# An antibody Fv against a pentapeptide repeat-containing protein

The target was a pentapeptide repeat-containing protein.

Target sequence: MNINDVLTQHSLFISSMGTDGIKANLRDANLRGANLRGANLYGANLRGADLRGADLRGANLPDLTFIIMGEAYFVSISNGLTVRAGCQSYTIEEWFKFTKSDIENMDGYKALSFYPRLLSIIDFYVPNHGFTRPEWFNRD

Starting Fv, with each chain numbered sequentially: VH: QVQLVESGGGVVQPGRSLRLSCAASGFTFSEYFFHWIRQSPGKGLEWVAIIDDDGIFKYYADSVKGRFTISRDNSKNTLYLQMNSLRAEDTAVYYCAKQDLDEETGTYIIGVWGQGTTVTVSS VL: DIQMTQSPSTLSTSVGDRVTITCRASQSIDTRLAWYQQKPGKAPKLLIYKANKLLSGVPSRFSGSGSGTEFTLTISSLQPDDFATYYCQQSKRALTFGQGTKLEIK

Predicted structure:
């Protein structure tokens, strides 16, 4: 089913309050550059979705879903559960449990230098996630 | 055997809180949507709330919005209804019900109900 | 809100009778209508969905018809087990139930 059919079915799902239509399942979907202007995505499963370059003007996003522009990497938080930084997408738990070597292997010094800020972004937008920063981590 | 069993009902005073539970068995709980539906002599059958499979889509009847919270714990196969600021008009038998997809017609149906738990709100 | 109105509220009938129960929606619900049977002390039991689709295991004497705003449940030859209360339910926007029709033995 293409994205337009998915959005049409999800619109029916929303207007019926969940008793008709099909809830959008966009888990791990490649939505790079997608036209999502005005889309109502409340309740949609966006975990792991790639929203780089998507047009979200006027869109209604699910709870705890954020697109953060202007950072060293593209950052998105989906459904309060998964976080994308550039091409890397992991759960919040996984992000907080990485070793220094894990982060360095992603993109070297650039990744290492951004990682403290990524964890602060997650703390700000999903403050009740319950994970603590790694001990090897020397910045707050 | 597909089964839903409600619990947590009782007699409470207005303004108090109750938490209802619905224990599910005989199917993969995490794949389905659930409703709370209540029945009283005065208002008959009344829909209360719906929750989706992941717990991120929720809707409430206007009569309970802001006072009731539907939730689920997929690791325990249990659906919940937290009822705060209870009123006399909340007195009813509360059912949990499973929303199924009939694949032949593509239609949602409410085919499996629990036996209900009674909530009485009186002074 | 979509309101569902059933008629009659109570129907006195005999075994073998043909029974018709009517349900009216306050606005079009297309075919998004279900019928339930409820006996005292029990949860509602689904009989018919999508206005006219009989759930597997439900006796063929039950049938449903209608679309838009007017719907009927028909029992072609009433059996002793059919004395119960019947509810219609729309699913176009959340769920709304009719007030019920009680079938009583005459």
């Amino acid at each position: 089913m293409n994205i337009n059919d998915v959005l049409t079915q999800h619109s029916l799902f929303i207007s019926s309050m969940g008793t008709d239509g099909i809830k959008a399942n966009l888990r791990d979907a490649n939505l790079r550059g997608a036209n999502l202007r005005g889309a109502n995505l409340y309740g949609a499963n966006l975990r792991g979705a790639d929203l780089r370059g998507a047009d979200l003007r006027g869109a209604n996003l699910p709870d705890l879903t954020f697109i953060i522009m202007g950072e060293a990497y593209f950052v998105s938080i989906s459904n309060g559960l998964t976080v994308r930084a550039g091409c890397q997408s992991y759960t919040i738990e996984e992000w907080f449990k990485f070793t220094k070597s894990d982060i360095e292997n992603m993109d070297g010094y650039k990744a290492l230098s951004f990682y403290p800020r990524l964890l602060s972004i997650i703390d700000f937008y999903v403050p009740n996630h319950g994970f603590t920063r790694p001990e090897w981590f020397n910045r707050d | 055997q597909v089964q839903l069993v409600e619990s947590g009902g009782g007699v409470v005073q207005p303004g108090r809180s109750l938490r209802l539970s619905c224990a599910a068995s005989g199917f993969t709980f995490s794949e389905y949507f659930f409703h709370w539906i209540r029945q009283s002599p005065g208002k008959g059958l009344e829909w209360v709330a719906i929750i989706d499979d992941d717990g991120i889509f929720k809707y409430y009847a206007d009569s309970v919005k802001g006072r009731f919270t539907i939730s689920r714990d997929n690791s325990k196969n249990t659906l919940y209804l937290q009822m705060n600021s209870l009123r006399a008009e909340d007195t009813a038998v509360y059912y949990c019900a499973k929303q199924d997809l009939d694949e032949e017609t593509g239609t949602y149906i409410i085919g499996v109900w629990g036996q209900g738990t009674t909530v009485t709100v009186s002074s | 809100d979509i309101q569902m109105t059933q008629s009659p509220s109570t129907l006195s009938t005999s075994v073998g009778d043909r029974v018709t129960i009517t349900c009216r929606a306050s606005q079009s619900i297309d075919t998004r209508l279900a019928w339930y049977q409820q006996k005292p002390g029990k949860a509602p039991k689904l009989l018919i969905y999508k206005a006219n689709k009989l759930l597997s295991g439900v006796p063929s004497r039950f049938s449903g018809s209608g679309s838009g705003t007017e719907f009927t449940l028909t029992i072609s030859s009433l059996q002793p087990d059919d004395f119960a209360t019947y509810y219609c339910q729309q699913s176009k926007r959340a769920l709304t139930f009719g007030q019920g029709t009680k079938l009583e033995i005459k």

None of these antibodies was made or assayed, so every structure and binding effect described here is a prediction.

## The CDR-H3 and CDR-L1 loops

Round 1 changed Y to D at heavy-chain position 108, and predicted affinity was far lower. In the parent, the best design so far and here still the starting Fv, this CDR-H3 tyrosine lay against target T19 and D20 and hydrogen-bonded to the backbone of target G21. The mutant could not be placed reliably on the target, so there were no new contacts to inspect. Aspartate probably failed to replace the ring's packing surface, and its negative charge would have sat close to that of target D20. The tyrosine was kept.

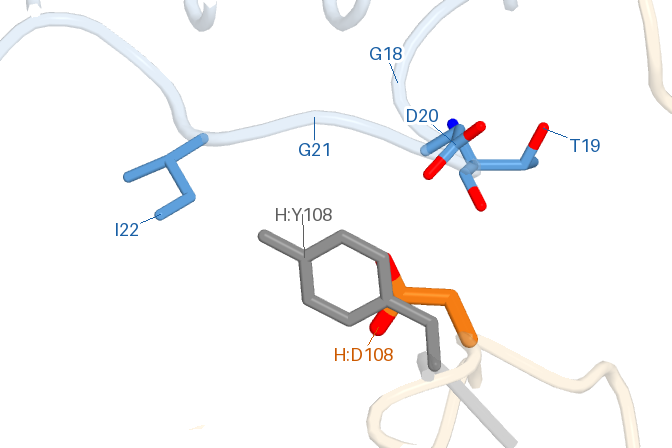
Heavy-chain Y to D at position 108 beside target G18 to I22, with the old side chain gray, the new one orange and target residues blue. Here and below, any dashes link polar atoms that lie close in one sampled model; the text counts only contacts that most of the models share.

Round 2 tried R to K at light-chain position 32, which left computed binding essentially unchanged. The CDR-L1 arginine had rested against target D20 and formed a salt bridge with it, and lysine did the same. A long, positively charged side chain seemed sufficient, whichever group carried the charge. The parent retained its arginine.

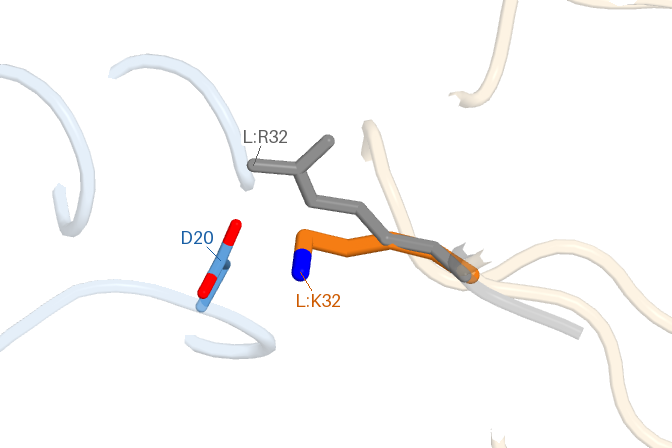
Light-chain R to K at position 32, shown with target D20.

## CDR-L3 and the heavy-chain loops

Round 3 combined F to L at heavy-chain position 57, L to Y at heavy-chain position 101 and A to G at light-chain position 94. The result was predicted to bind more tightly. In CDR-H2, the phenylalanine had covered target F13, I14, M17, G18, Y42 and G43. The smaller leucine let go of M17 and G18, held the rest and reached target K23. In CDR-H3, heavy-chain L101 had made no consistent contact, whereas tyrosine lay against target I22. In CDR-L3, glycine gave up alanine's contact with target M17 but preserved the backbone hydrogen bonds to target S16 and T19.

There were losses nearby as well: heavy-chain D54 no longer paired with target R47, and heavy-chain K58 and Y59 disengaged from target Y42. Burying the hydrophobic I22 was a plausible source of the gain, but the mutations arrived together and none could be credited individually. All three went into the new parent.

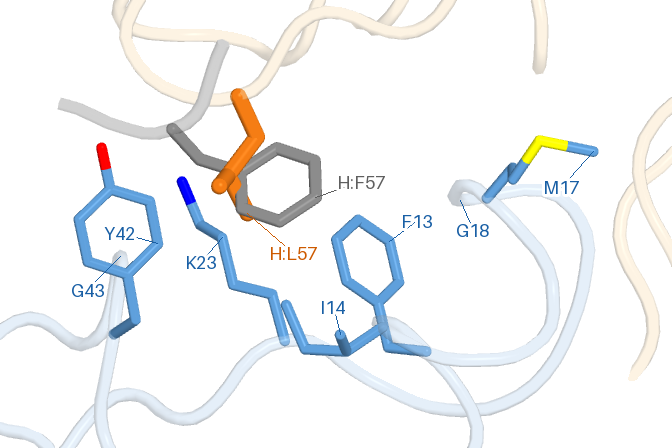
Heavy-chain F to L at position 57, among target F13, I14, M17, G18, K23, Y42 and G43.

In round 4, S to N at light-chain position 91 was disfavored by the calculation. The serine had used its backbone to hydrogen-bond to target T19. Asparagine preserved that bond and also bonded to the backbone of T19, so the contacts alone did not explain the decline. The larger amide may have cost more in crowding or lost hydration than the added bond repaid. Serine stayed.

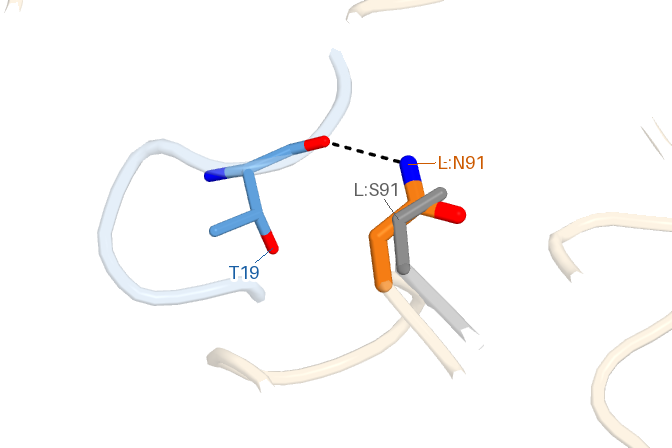
Light-chain S to N at position 91, next to target T19.

Round 5 brought together F to W at heavy-chain position 33, K to S at light-chain position 92 and G to N at light-chain position 94. Computed binding fell steeply. In the parent, heavy-chain F33 in CDR-H1 had leaned on target F13, light-chain K92 had only grazed target S16, T19 and D20, and light-chain G94 had made its backbone bonds to S16 and T19. No dependable model of the mutant complex emerged. Added bulk at either 33 or 94 could have interfered with close approach, although this round could not separate the causes. All three mutations were dropped.

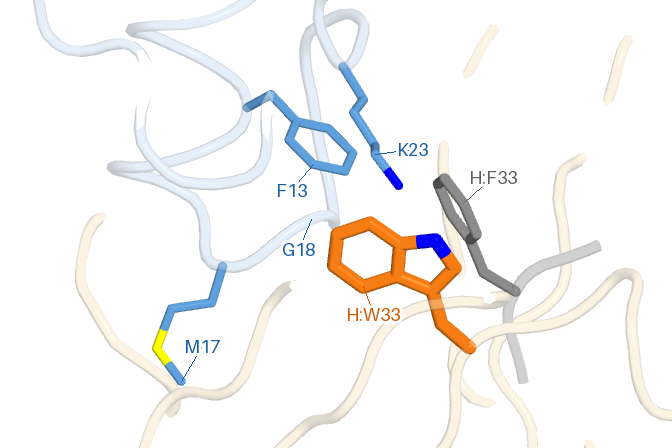
Heavy-chain F to W at position 33, with target F13, M17, G18 and K23.

Round 6 exchanged R for K at light-chain position 93, and the design ranked about level with the parent. In this parent the arginine merely brushed target S15, S16, M17 and T19, as did the lysine. Swapping similar charges at so loose a contact apparently mattered little, and the mutation was not carried forward.

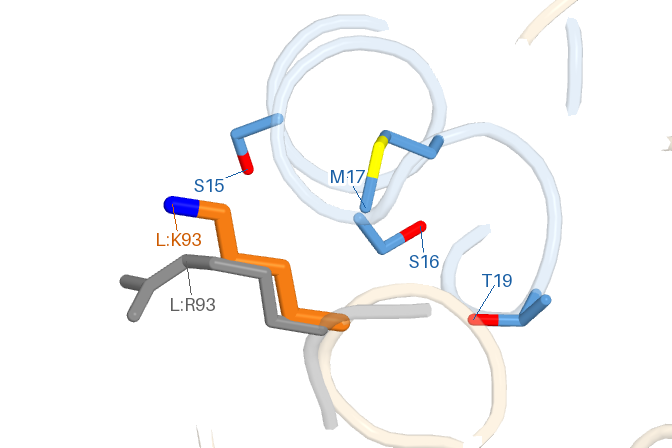
Light-chain R to K at position 93, alongside target S15, S16, M17 and T19.

Round 7 made three heavy-chain mutations: D to L at position 54, Y to R at position 59 and Y to E at position 108. This variant was predicted to bind far more weakly. Heavy-chain D54 had formed a salt bridge with target K23, Y59 had lain against target M17, and Y108 had covered target T19 to G21. The mutant's position on the target was too uncertain to interpret. Chemically, it had removed a charge partner for the lysine, put a charge beside the methionine and again brought an acid near target D20. That last change echoed round 1, but any of them could have contributed. The parent stood.

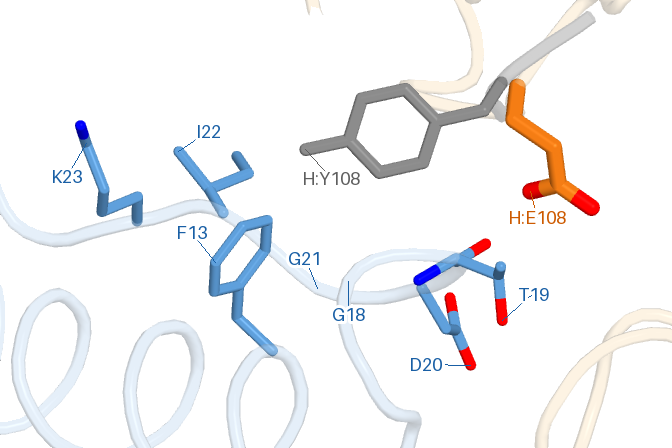
Heavy-chain Y to E at position 108, with the variant overlaid on the parent's pose and target F13 and G18 to K23 drawn.

With S to Y at light-chain position 91, in round 8, the design ranked far worse. The backbone hydrogen bond to target T19 survived, and the ring found no new contact. Since both asparagine and tyrosine had scored below serine, and the larger one further below, I inferred that room here was limited, though the contacts did not show this directly. Serine was again retained.

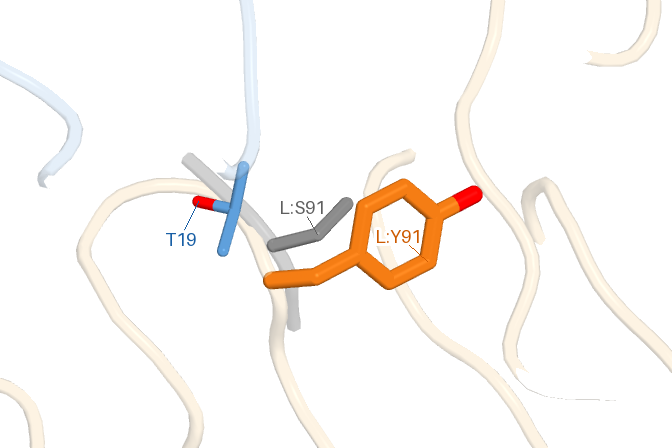
Light-chain S to Y at position 91, shown with target T19.

## CDR-H1 and CDR-H2 around target F13, G18 and K23

Round 9 replaced F with N at heavy-chain position 33, and predicted affinity was higher. The phenylalanine had packed against target F13, whereas asparagine only skimmed F13 and G18. Meanwhile, heavy-chain Y108 gained a contact with F13. The smaller side chain may have let the target's ring settle against CDR-H3, exchanging one aromatic partner for a better-placed one. That reading was compatible with the poor showing of the tryptophan-containing variant in round 5. This design became the parent.

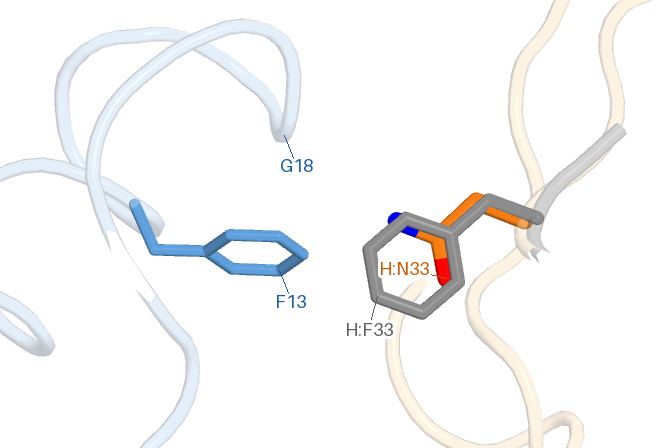
Heavy-chain F to N at position 33, near target F13 and G18.

Round 10 put I in place of D at heavy-chain position 52, and computed binding went down. The CDR-H2 aspartate had joined heavy-chain D53 and D54 in an acidic cluster around target K23. Isoleucine lay against K23 and target F13, but could not form the salt bridge. The new hydrophobic contact apparently did not make up for weaker compensation of the lysine's charge, and aspartate was kept.

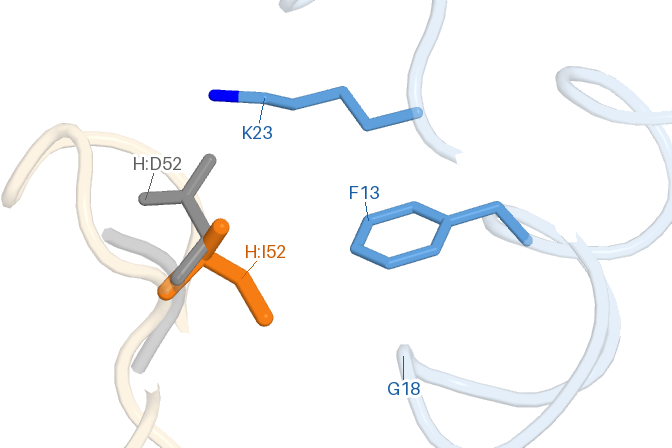
Heavy-chain D to I at position 52, with target F13, G18 and K23.

The round 11 mutation, H to R at heavy-chain position 35, was predicted to bind more weakly than the parent. Histidine had been at the fringe of target T19. Arginine made only glancing contact with target G18 and T19, while heavy-chain I50 lost its packing against G18. The long, charged side chain had no acidic partner on the target here and may have disturbed the neighboring fit. It was discarded.

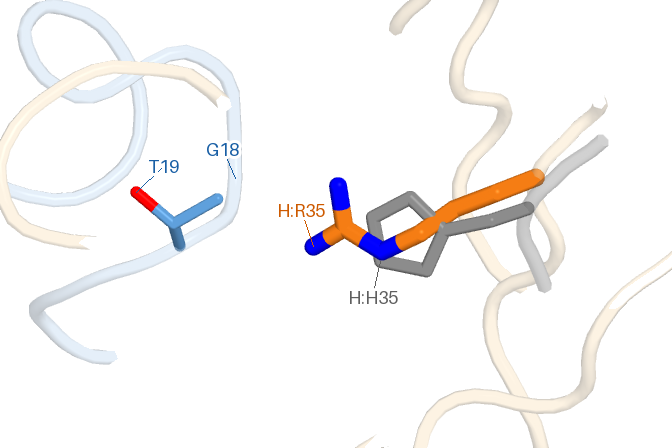
Heavy-chain H to R at position 35, beside target G18 and T19.

## CDR-L3 along target S15 to T19

Round 12 changed G to Q at light-chain position 94, a mutation strongly disfavored by the calculation. Glutamine reached target M17, but the backbone hydrogen bonds that glycine had made to target S16 and T19 disappeared. Heavy-chain Y101 also came off target I22, suggesting that the disturbance spread across the interface. Alanine and glycine had both supported those backbone bonds, so the site seemed to need a very small residue, a view also consistent with the asparagine-containing variant of round 5. Glycine remained.

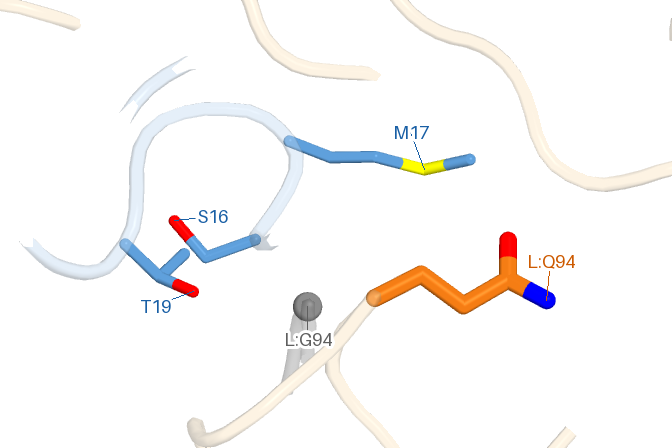
Light-chain G to Q at position 94, with target S16, M17 and T19.

Round 13 revisited R to K at light-chain position 93, now on the parent from round 9, and predicted affinity was about the same. In this model the arginine hydrogen-bonded to the backbone of target S15, while lysine rested against target M17 instead. Either the exchange was even or neither contact was worth much. The parent was left as it was.

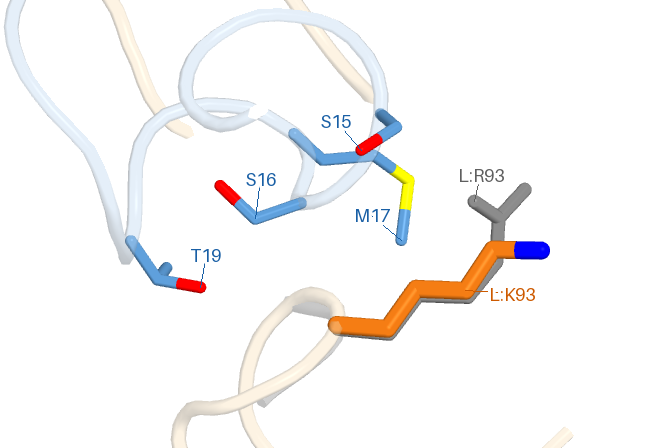
Light-chain R to K at position 93, shown against target S15, S16, M17 and T19.

## The packing residues of CDR-H2 and CDR-H3

Round 14 introduced three heavy-chain mutations: I to W at position 50, L to Q at position 57 and Y to H at position 108. Computed binding went down sharply. Tryptophan kept isoleucine's contact with target G18 and added target F13. Glutamine stayed on target Y42 and G43 but lost leucine's contacts with F13 and K23. Histidine preserved the contacts with target T19 and D20 and the hydrogen bond to the G21 backbone, yet no longer packed against F13 or G21. Tryptophan may have been a poor substitute for the leucine and tyrosine around F13, but the individual effects were unresolved. None was adopted.

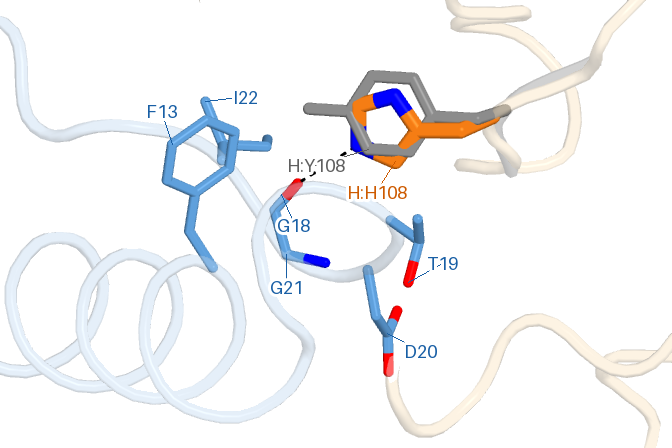
Heavy-chain Y to H at position 108, with target F13 and G18 to I22.

## The Fv and its binding site

The best design was the one from round 9, with a confidently modelled interface and a predicted affinity far higher than that of the starting Fv. It carried F to N at position 33, F to L at position 57 and L to Y at position 101 in the heavy chain, and A to G at position 94 in the light chain.

Final Fv: VH: QVQLVESGGGVVQPGRSLRLSCAASGFTFSEYNFHWIRQSPGKGLEWVAIIDDDGILKYYADSVKGRFTISRDNSKNTLYLQMNSLRAEDTAVYYCAKQDYDEETGTYIIGVWGQGTTVTVSS VL: DIQMTQSPSTLSTSVGDRVTITCRASQSIDTRLAWYQQKPGKAPKLLIYKANKLLSGVPSRFSGSGSGTEFTLTISSLQPDDFATYYCQQSKRGLTFGQGTKLEIK

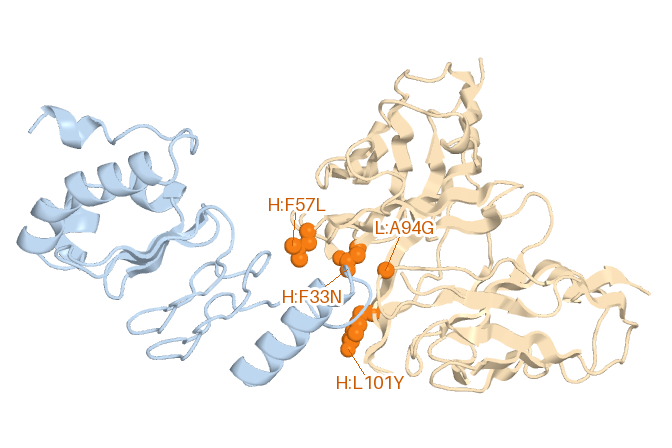
The whole final complex, with the target pale blue, the Fv pale orange and side chains that differ from the start as orange spheres.

The interface centered on the target's helical F13 to S16 and the following loop, M17 to K23, with Y42 and G43 alongside. The predictions favored complementary charge on that loop: aspartates at heavy-chain positions 52 to 54 for target K23, and arginine or lysine at light-chain position 32 for target D20. They also favored tyrosine at heavy-chain position 108, spanning target F13 and T19 to G21, with the smaller asparagine in place of phenylalanine at heavy-chain position 33. Heavy-chain L57 against target F13 and Y42, and Y101 against target I22, belonged to the favored design, though neither was tested alone.

Near target S16 and T19, the calculations preferred small residues that bond through their backbone, namely serine at light-chain position 91 and glycine at 94, while light-chain position 93 accepted either arginine or lysine. They argued against larger side chains at light-chain 91 and 94, an acid at heavy-chain 108, arginine at heavy-chain 35, and trading the salt bridge at heavy-chain 52 for hydrophobic contact.